# Mutating a nanobody against a bAvd-like domain-containing protein

The starting design is a 113-residue nanobody that sits against helices of its target, a bAvd-like domain-containing protein from Gammaproteobacteria.

Target sequence: MSSKAERHFDARQSLAIIDRYDEAAGYIYQRVQQSPKRHGRYRDKLLDAVLAVPGLLYAAAKSGQVSRLYVADAALAELRWLLRFAAHKDRRIISHHQQTHAEVLLAEVGKMLGEWIKKKTAR

Starting nanobody: QVQLQESGGGLVQPGGSLRLSCAASGTTVSTSVMGWYRQAPGKERELVASILNTGVTLYAESVEGRFTISRDNVKNTLYLQMNSLKPEDTAMYYCRDFSSNSWGQGTQVTVSS

In silico complex, binder last:
Amino acid sequence: MSSKAERHFDARQSLAIIDRYDEAAGYIYQRVQQSPKRHGRYRDKLLDAVLAVPGLLYAAAKSGQVSRLYVADAALAELRWLLRFAAHKDRRIISHHQQTHAEVLLAEVGKMLGEWIKKKTAR
Amino acid sequence: QVQLQESGGGLVQPGGSLRLSCAASGTTVSTSVMGWYRQAPGKERELVASILNTGVTLYAESVEGRFTISRDNVKNTLYLQMNSLKPEDTAMYYCRDFSSNSWGQGTQVTVSS
Repeated sequence: MSSKAERHFDARQSLAIIDRYDEAAGYIYQRVQQSPKRHGRYRDKLLDAVLAVPGLLYAAAKSGQVSRLYVADAALAELRWLLRFAAHKDRRIISHHQQTHAEVLLAEVGKMLGEWIKKKTAR
Repeated sequence: QVQLQESGGGLVQPGGSLRLSCAASGTTVSTSVMGWYRQAPGKERELVASILNTGVTLYAESVEGRFTISRDNVKNTLYLQMNSLKPEDTAMYYCRDFSSNSWGQGTQVTVSS
């Protein structure tokens, strides 16, 4: 695969994933913004994690480096943990239903990222 | 082109059961993230159940223990088994393929005495 073709493929993958991530990010953002003010530190942390993902995907596409895809994958894992933390019955910053819906949306994003990683590591 | 066609809805008494089917073409159910949504009159569309590409299933609290999502890889079909139906389960039920962001046309479920 030529360098030009590889750059086009990576650019397409990043744009497709970011487009799908928009739904997940919008859902999470709206629900977290409705949470009680006493959770300010958590809300800041979660919003930072939500908003960081597109930049990591763009960086992966621009560099062409598989290592940057793994960084994006780790960022998704952190985001999933933050959602589980928020939904825990002792905190209820978001509901279990809201956490479950967000997880499904992120699962598709994760699947797309995993497919991108596989293609970058295949011969 | 992805097409999703739901069937199996109908009128049922409280406590009854229904099985919804979503026949898919243009996508492979066994490797897709898929789910069932429902929308009752005057309410927002809500996720009811989903099955991830890994086979993991997720449910809304309101239906957990009563509904079961499953798939048949040979028939390329997604199912929703609905038991112990309640009037509040009355809604239009939609199949969604998250991979292609495709929706079916919906099938009506009405639970009334």

Numbering is sequential along each chain, not by an antibody scheme. All structures and binding effects here are computed, and none is measured.

The nanobody's framework lies against target His96, His101 and Val104. CDR1 reaches Lys111, CDR2 covers the stretch from Thr100 to Lys111, and CDR3 meets Arg20, Glu23 and the area around Glu108. Mutated residues always belong to the nanobody. Each variant is made from, and compared with, the current lead, which at first is the starting design.

## Val33→Asp

Problem: Val33 in CDR1 grazes target Val104, Glu108 and Lys111. Is Val33→Asp favourable or unfavourable for predicted binding?

Solution: Strongly unfavourable. No reliable pose emerges, perhaps because a carboxylate is crowded against Glu108.

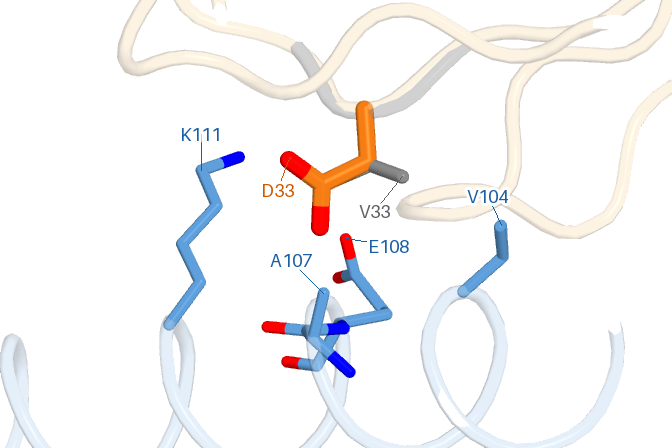
Val33→Asp overlaid on the earlier pose near Val104, Ala107, Glu108 and Lys111, with the old side chain gray, the new one orange and target residues blue. Each close-up shows one of several predicted models, with close polar atoms joined by dashes; the text counts only contacts that most of the models share.

## Arg96→Asn

Problem: Arg96 in CDR3 forms a salt bridge with target Glu23. Say whether Arg96→Asn raises predicted binding.

Solution: It doesn't; it lowers it sharply, leaving the pose uncertain. Asparagine is short and neutral, so it cannot replace the salt bridge.

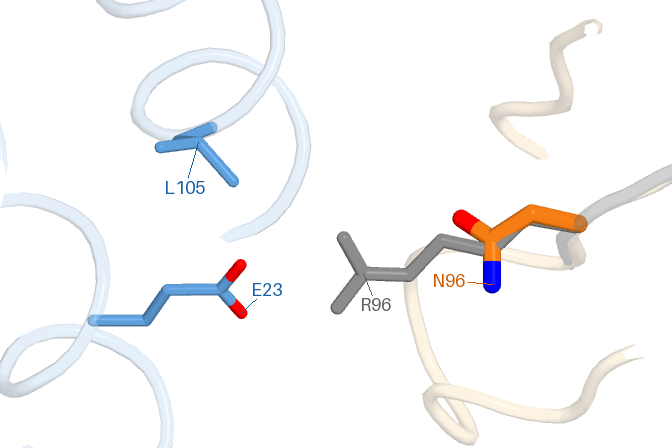
Arg96→Asn overlaid on the earlier pose, with target Glu23 and Leu105.

## Arg96→Lys

Problem: Arg96 pairs with target Glu23. Is the nanobody predicted to bind worse than the current lead after Arg96→Lys?

Solution: Yes, worse, and without a dependable pose. The loss is smaller than with asparagine, suggesting that charge helps but arginine's reach and branched tip also matter.

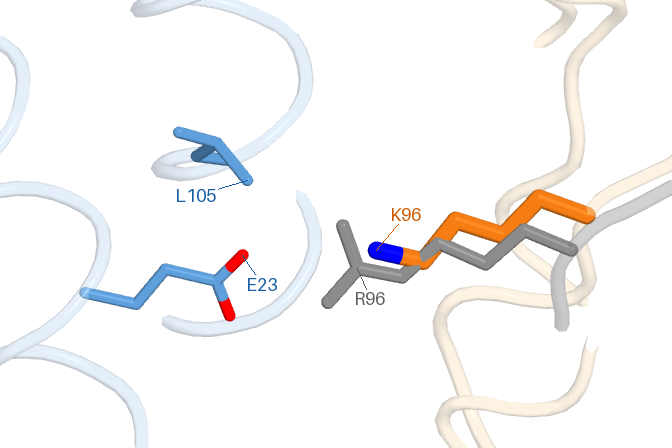
Arg96→Lys with target Glu23 and Leu105.

## Val33→Pro, Leu58→Phe and Phe98→Tyr

Problem: Val33 grazes the target, and CDR2's Leu58 rests on target Thr100 and Val104. CDR3's Phe98 lies against target Val104, Leu105 and Glu108, its backbone hydrogen-bonded to Arg20. Should a variant with Val33→Pro, Leu58→Phe and Phe98→Tyr bind worse than the current lead?

Solution: Yes, it is predicted to be far worse, with no settled pose. Backbone strain from proline or added bulk could be responsible, but the mutations cannot be separated.

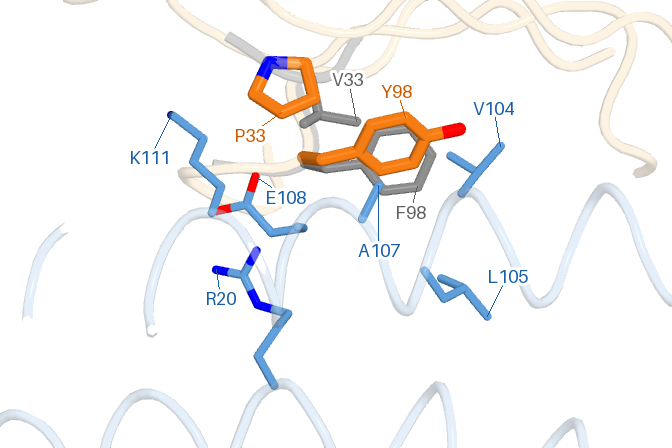
Phe98→Tyr and Val33→Pro overlaid on the earlier pose, with target Arg20, Val104, Leu105, Ala107, Glu108 and Lys111.

## Leu52→Met

Problem: Leu52 in CDR2 sits against target Ala107. Does Leu52→Met make a weaker binder?

Solution: Yes, much weaker by prediction, and no trustworthy pose is found. Branched leucine may fit this spot better than flexible methionine.

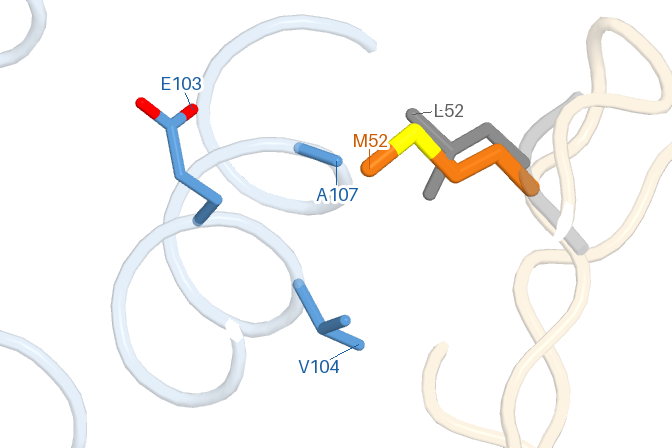
Leu52→Met with target Glu103, Val104 and Ala107.

## Phe98→Val

Problem: Phe98 contacts target Val104, Leu105 and Glu108, and its backbone bonds to Arg20. Identify the impact of Phe98→Val.

Solution: Predicted binding strength increases, and this variant becomes the current lead. Val98 retains only the Glu108 contact, but framework Leu47 gains a backbone hydrogen bond to target His97 and packing against Thr100. The smaller side chain may let the nanobody settle differently in this design.

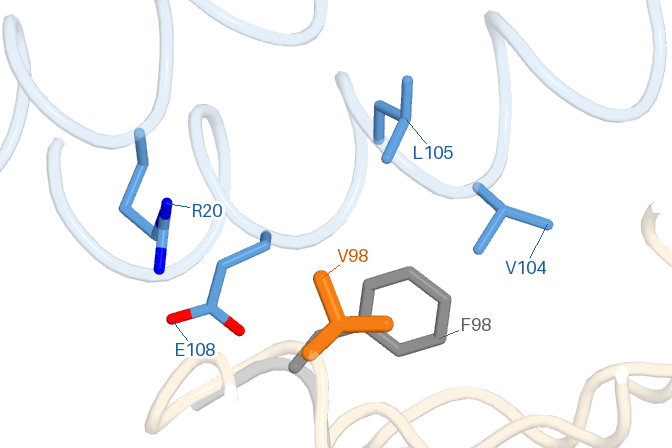
Phe98→Val with target Arg20, Val104, Leu105 and Glu108.

## Arg96→His

Problem: Arg96 bridges to target Glu23 while lying near the like-charged Arg20. State whether Arg96→His is favourable for predicted binding.

Solution: It is very unfavourable. The histidine makes no lasting target contact, and framework Tyr37 loses its hold on target His101. New contacts form elsewhere but apparently cannot compensate.

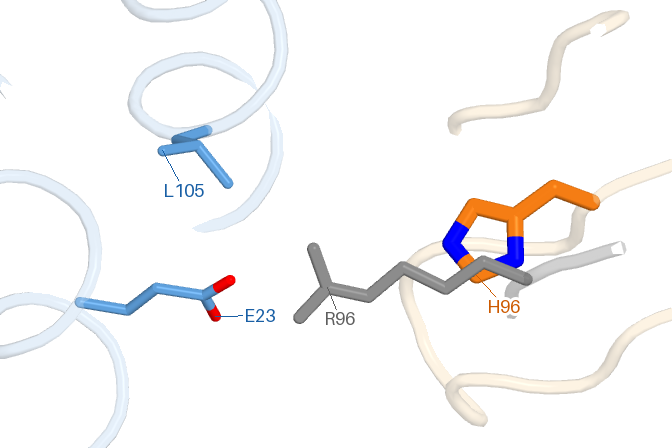
Arg96→His with target Glu23 and Leu105.

## Ser50→Asn, Asn53→Leu and Leu58→Ile

Problem: In CDR2, Ser50 rests on target Val104 and Asn53 on Lys111, while Leu58 skims Thr100, Glu103 and Val104. Do Ser50→Asn, Asn53→Leu and Leu58→Ile together raise predicted binding?

Solution: They don't; it drops steeply and the pose becomes unreliable. Asparagine might crowd Val104, though no single mutation can be blamed.

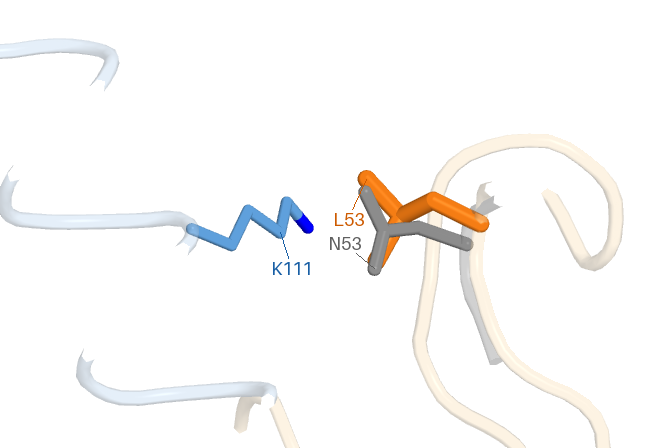
Asn53→Leu overlaid on the earlier pose, with target Lys111.

## Ser99→Gly

Problem: Ser99 in CDR3 hydrogen-bonds to target Glu108 and Lys111. Is the nanobody a worse binder after Ser99→Gly?

Solution: No, it is predicted to bind better and becomes the current lead. Gly99 only brushes Arg20 and Glu108, so contacts do not explain the gain. The loop may benefit from extra room or backbone freedom.

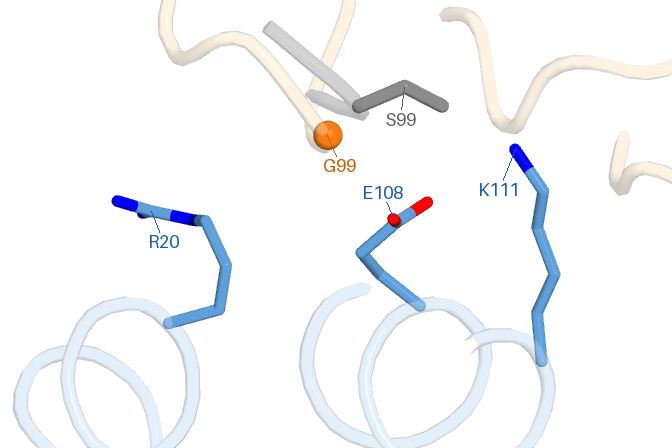
Ser99→Gly with target Arg20, Glu108 and Lys111.

## Ser32→Asp, Arg96→Phe and Gly99→Arg

Problem: CDR1's Ser32 grazes target Lys111, Arg96 pairs with Glu23 near Arg20, and Gly99 brushes Arg20 and Glu108. Should we expect worse binding with Ser32→Asp, Arg96→Phe and Gly99→Arg?

Solution: Yes, far worse in the prediction, with no reliable pose. Removing the salt bridge is a plausible cause, although the other mutations may contribute.

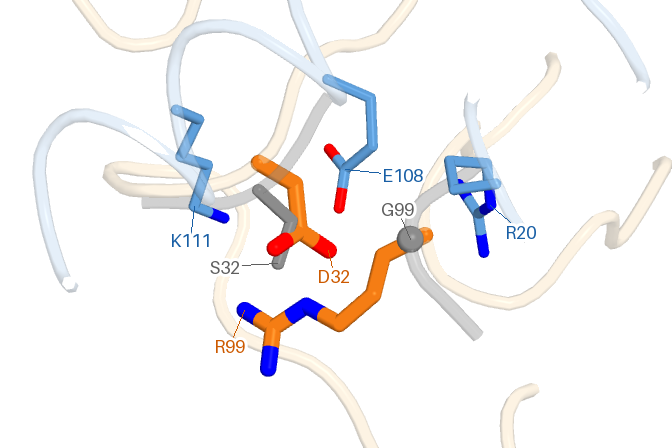
Gly99→Arg and Ser32→Asp with target Arg20, Glu108 and Lys111.

## Gly99→Asn

Problem: Gly99 lightly touches target Arg20 and Glu108. Does Gly99→Asn weaken predicted binding?

Solution: Yes, greatly, and the pose is left in doubt. Glycine outperforms both serine and asparagine, suggesting little room for a side chain.

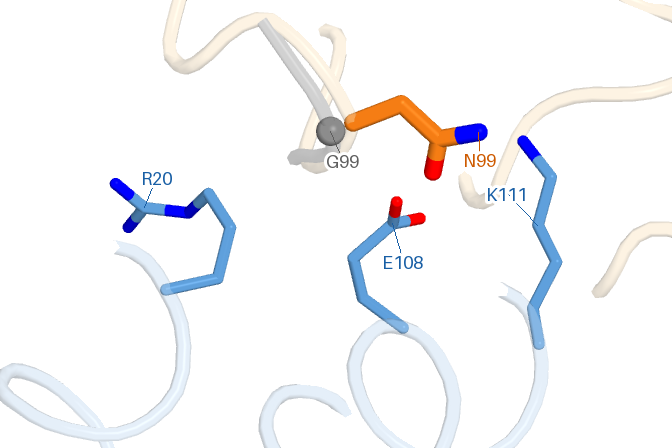
Gly99→Asn overlaid on the earlier pose, with target Arg20, Glu108 and Lys111.

## Tyr59→Lys

Problem: Tyr59 in CDR2 just reaches target Thr100. Identify the impact of Tyr59→Lys.

Solution: Predicted binding strength is essentially unaffected, so the current lead stays. Lysine touches Thr100 just as faintly, as befits a peripheral position.

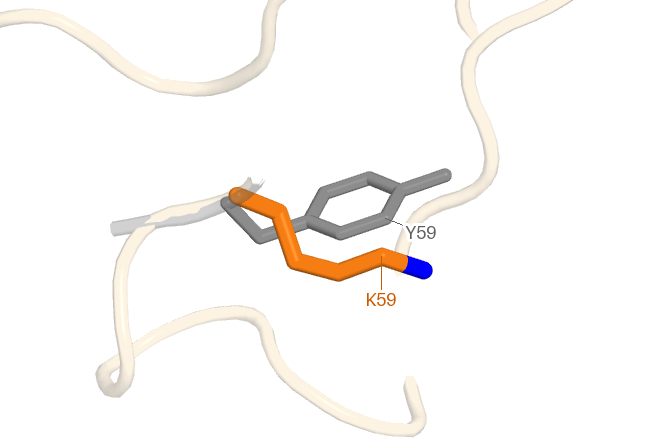
Tyr59→Lys, with no target residue close enough to draw.

## Ser32→Gly, Tyr59→Trp and Asn101→Gly

Problem: Ser32 grazes target Lys111, Tyr59 grazes Thr100, and CDR3's Asn101 rests on Arg20. State whether combining Ser32→Gly, Tyr59→Trp and Asn101→Gly is favourable.

Solution: It is predicted to be strongly unfavourable. Gly32 and Trp59 keep their faint contacts and Leu58 gains packing against target Thr100, but Gly101 hardly reaches Arg20. That loss or looser loops could matter, though neither is isolated.

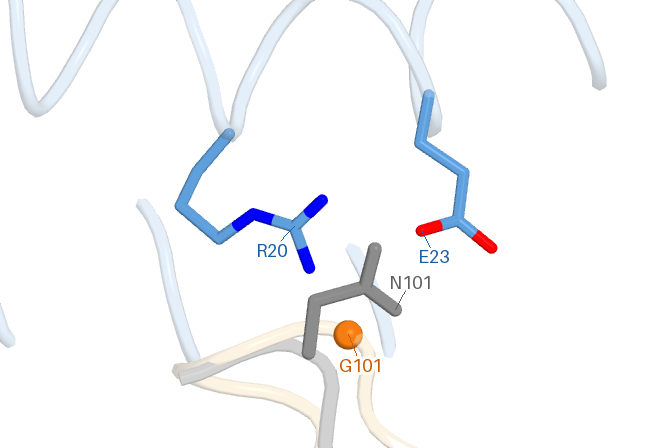
Asn101→Gly with target Arg20 and Glu23.

## Asn101→Trp

Problem: Asn101 lies against target Arg20. Say whether Asn101→Trp raises predicted binding.

Solution: It doesn't; it lowers it, even though tryptophan contacts both Asp19 and Arg20. This charged patch may prefer a modest polar neighbour to a large ring.

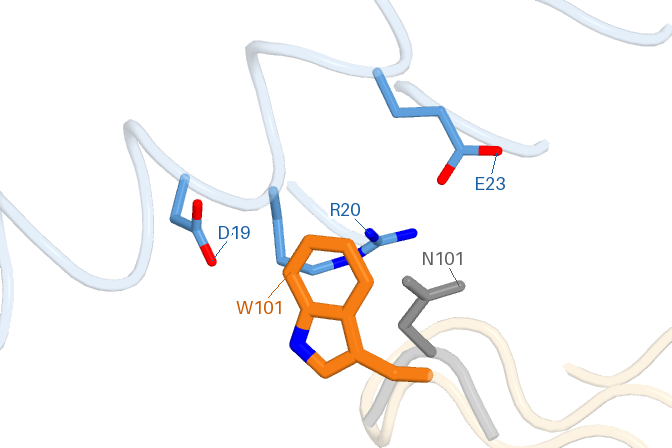
Asn101→Trp with target Asp19, Arg20 and Glu23.

## Thr31→Ser, Ser50→Ala and Val56→Lys

Problem: The backbone of CDR1's Thr31 hydrogen-bonds to target Lys111, Ser50 rests on Val104, and CDR2's Val56 has no persistent contact. Is binding worse after Thr31→Ser, Ser50→Ala and Val56→Lys?

Solution: No, it is predicted to be better, and all three mutations enter the current lead. Lys56 forms a salt bridge with target Glu103, Ala50 sits against Val104, and Ser31 only skims Lys111. Framework Glu44 loses a salt bridge to target Arg31. The new charge pair and a nonpolar partner for Val104 may both help, but the credit cannot be divided.

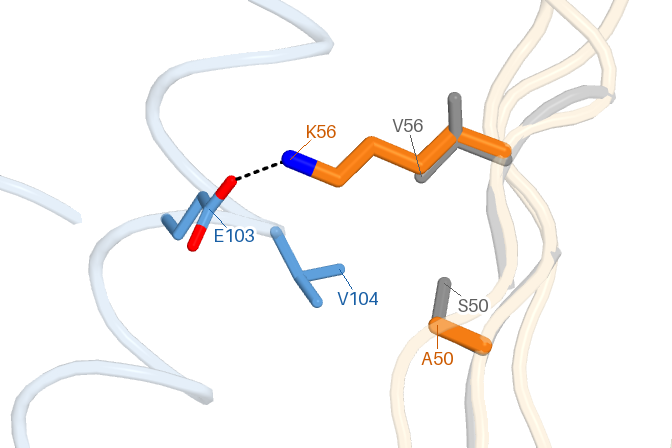
Ser50→Ala and Val56→Lys with target Glu103 and Val104.

## Val98→Phe

Problem: Val98 contacts target Glu108, and its backbone now bonds to Arg20. Should the Val98→Phe variant bind worse than the current lead?

Solution: No, it is predicted to bind about the same, and valine stays. The ring regains target Val104 and Leu105, but the Arg20 bond disappears, as does packing of Val33 on target Ala107 and Leu47 on Thr100. These changes may cancel, and valine's earlier advantage seems to depend on context.

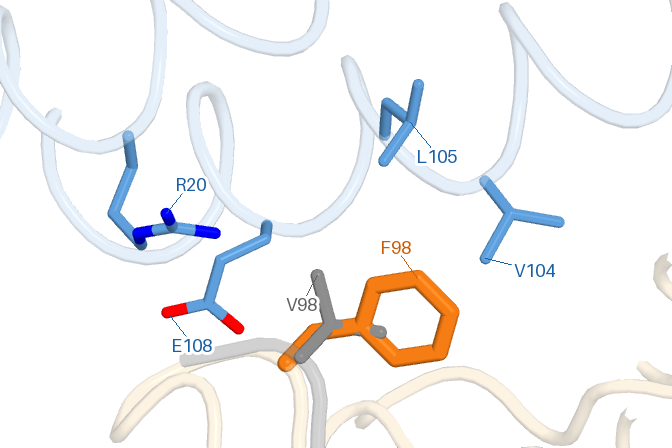
Val98→Phe with target Arg20, Val104, Leu105 and Glu108.

## Tyr59→Asn

Problem: Tyr59 grazes target His96 and Thr100. Does Tyr59→Asn make a weaker binder?

Solution: Not weaker, just about equivalent by prediction, and tyrosine is kept. Asparagine brushes only Thr100, again suggesting that this side chain contributes little.

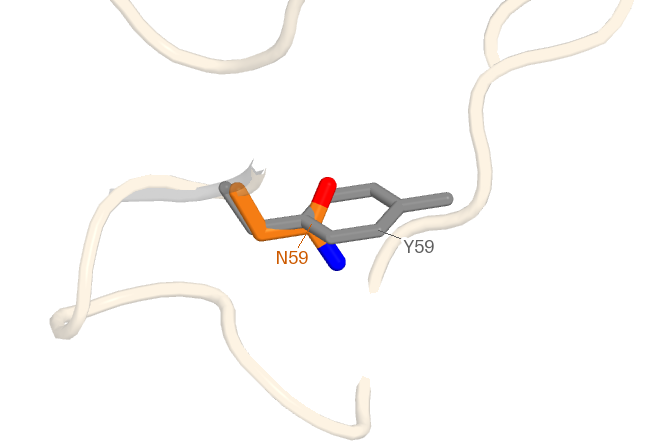
Tyr59→Asn, with no target residue near enough to show.

## Asn53→Leu

Problem: Asn53 rests on target Lys111. Identify the impact of Asn53→Leu on its own.

Solution: Predicted binding strength decreases. Leucine still lies against Lys111, and Val33 gains a backbone hydrogen bond to target Glu108, so the contacts do not account for the loss. A polar amide may better suit the lysine's surroundings.

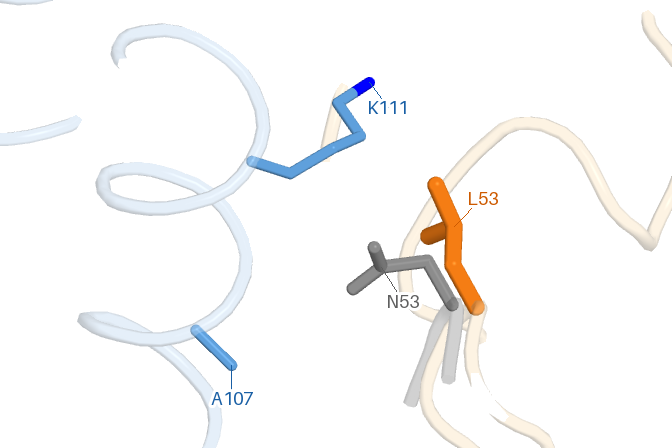
Asn53→Leu with target Ala107 and Lys111.

## Ser31→Trp

Problem: Ser31 skims target Lys111. State whether Ser31→Trp is favourable or unfavourable for predicted binding.

Solution: Neither; it looks neutral and is not carried forward. Trp31 hydrogen-bonds to Lys111 through its backbone, so the ring probably adds little.

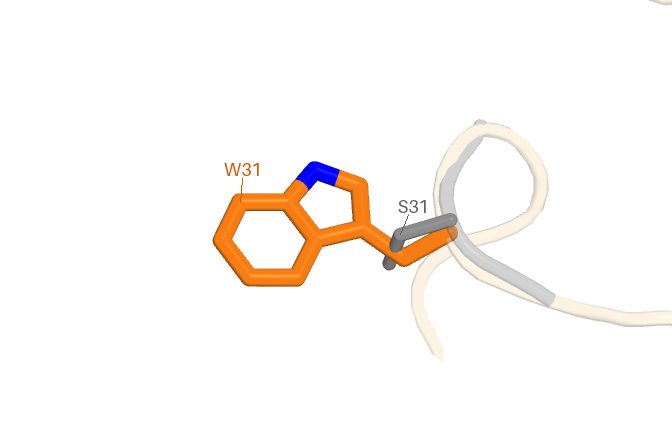
Ser31→Trp, with no target residue close enough to draw.

## The final design

The best design carries Thr31→Ser, Ser50→Ala, Val56→Lys, Phe98→Val and Ser99→Gly. It is predicted to bind far better than the starting design, with a confidently modelled interface.

Final nanobody: QVQLQESGGGLVQPGGSLRLSCAASGTTVSSSVMGWYRQAPGKERELVAAILNTGKTLYAESVEGRFTISRDNVKNTLYLQMNSLKPEDTAMYYCRDVGSNSWGQGTQVTVSS

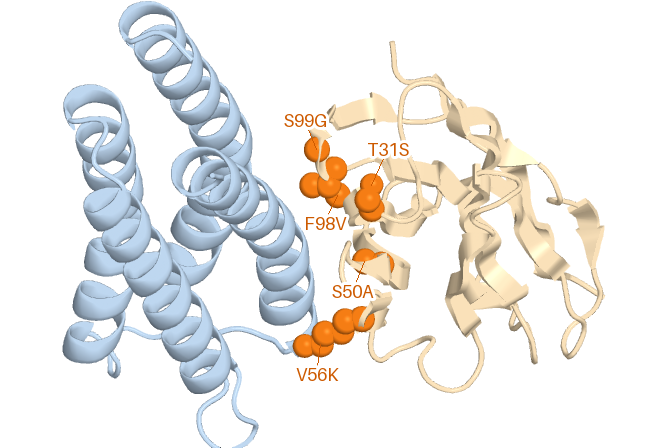
The final complex, with the target pale blue, the nanobody pale orange and side chains that differ from the start as orange spheres.

## What this target wants

The predictions favor positive side chains that reach the target's glutamates. Arg96 pairs with target Glu23, and every replacement tried does worse. Lys56 pairs with target Glu103, although its benefit is seen only in combination.

Along the helix, they favor compact nonpolar residues: Val33 against target Ala107 and Glu108, Ala50 against Val104, Leu52 against Ala107 and Leu58 beside Glu103. Framework Tyr37 and Leu47 hold the region of target His97, Thr100 and His101, though neither is tested by mutation.

Asparagine is preferred at nanobody position 53, facing target Lys111, and at position 101, facing target Arg20. Position 99 does best as glycine. Position 98 accepts valine or phenylalanine in the final setting, and positions 31 and 59 tolerate quite different side chains.

The predictions argue against aspartate at position 33, methionine at 52, leucine at 53, tryptophan at 101, a side chain at 99 and any loss of Arg96.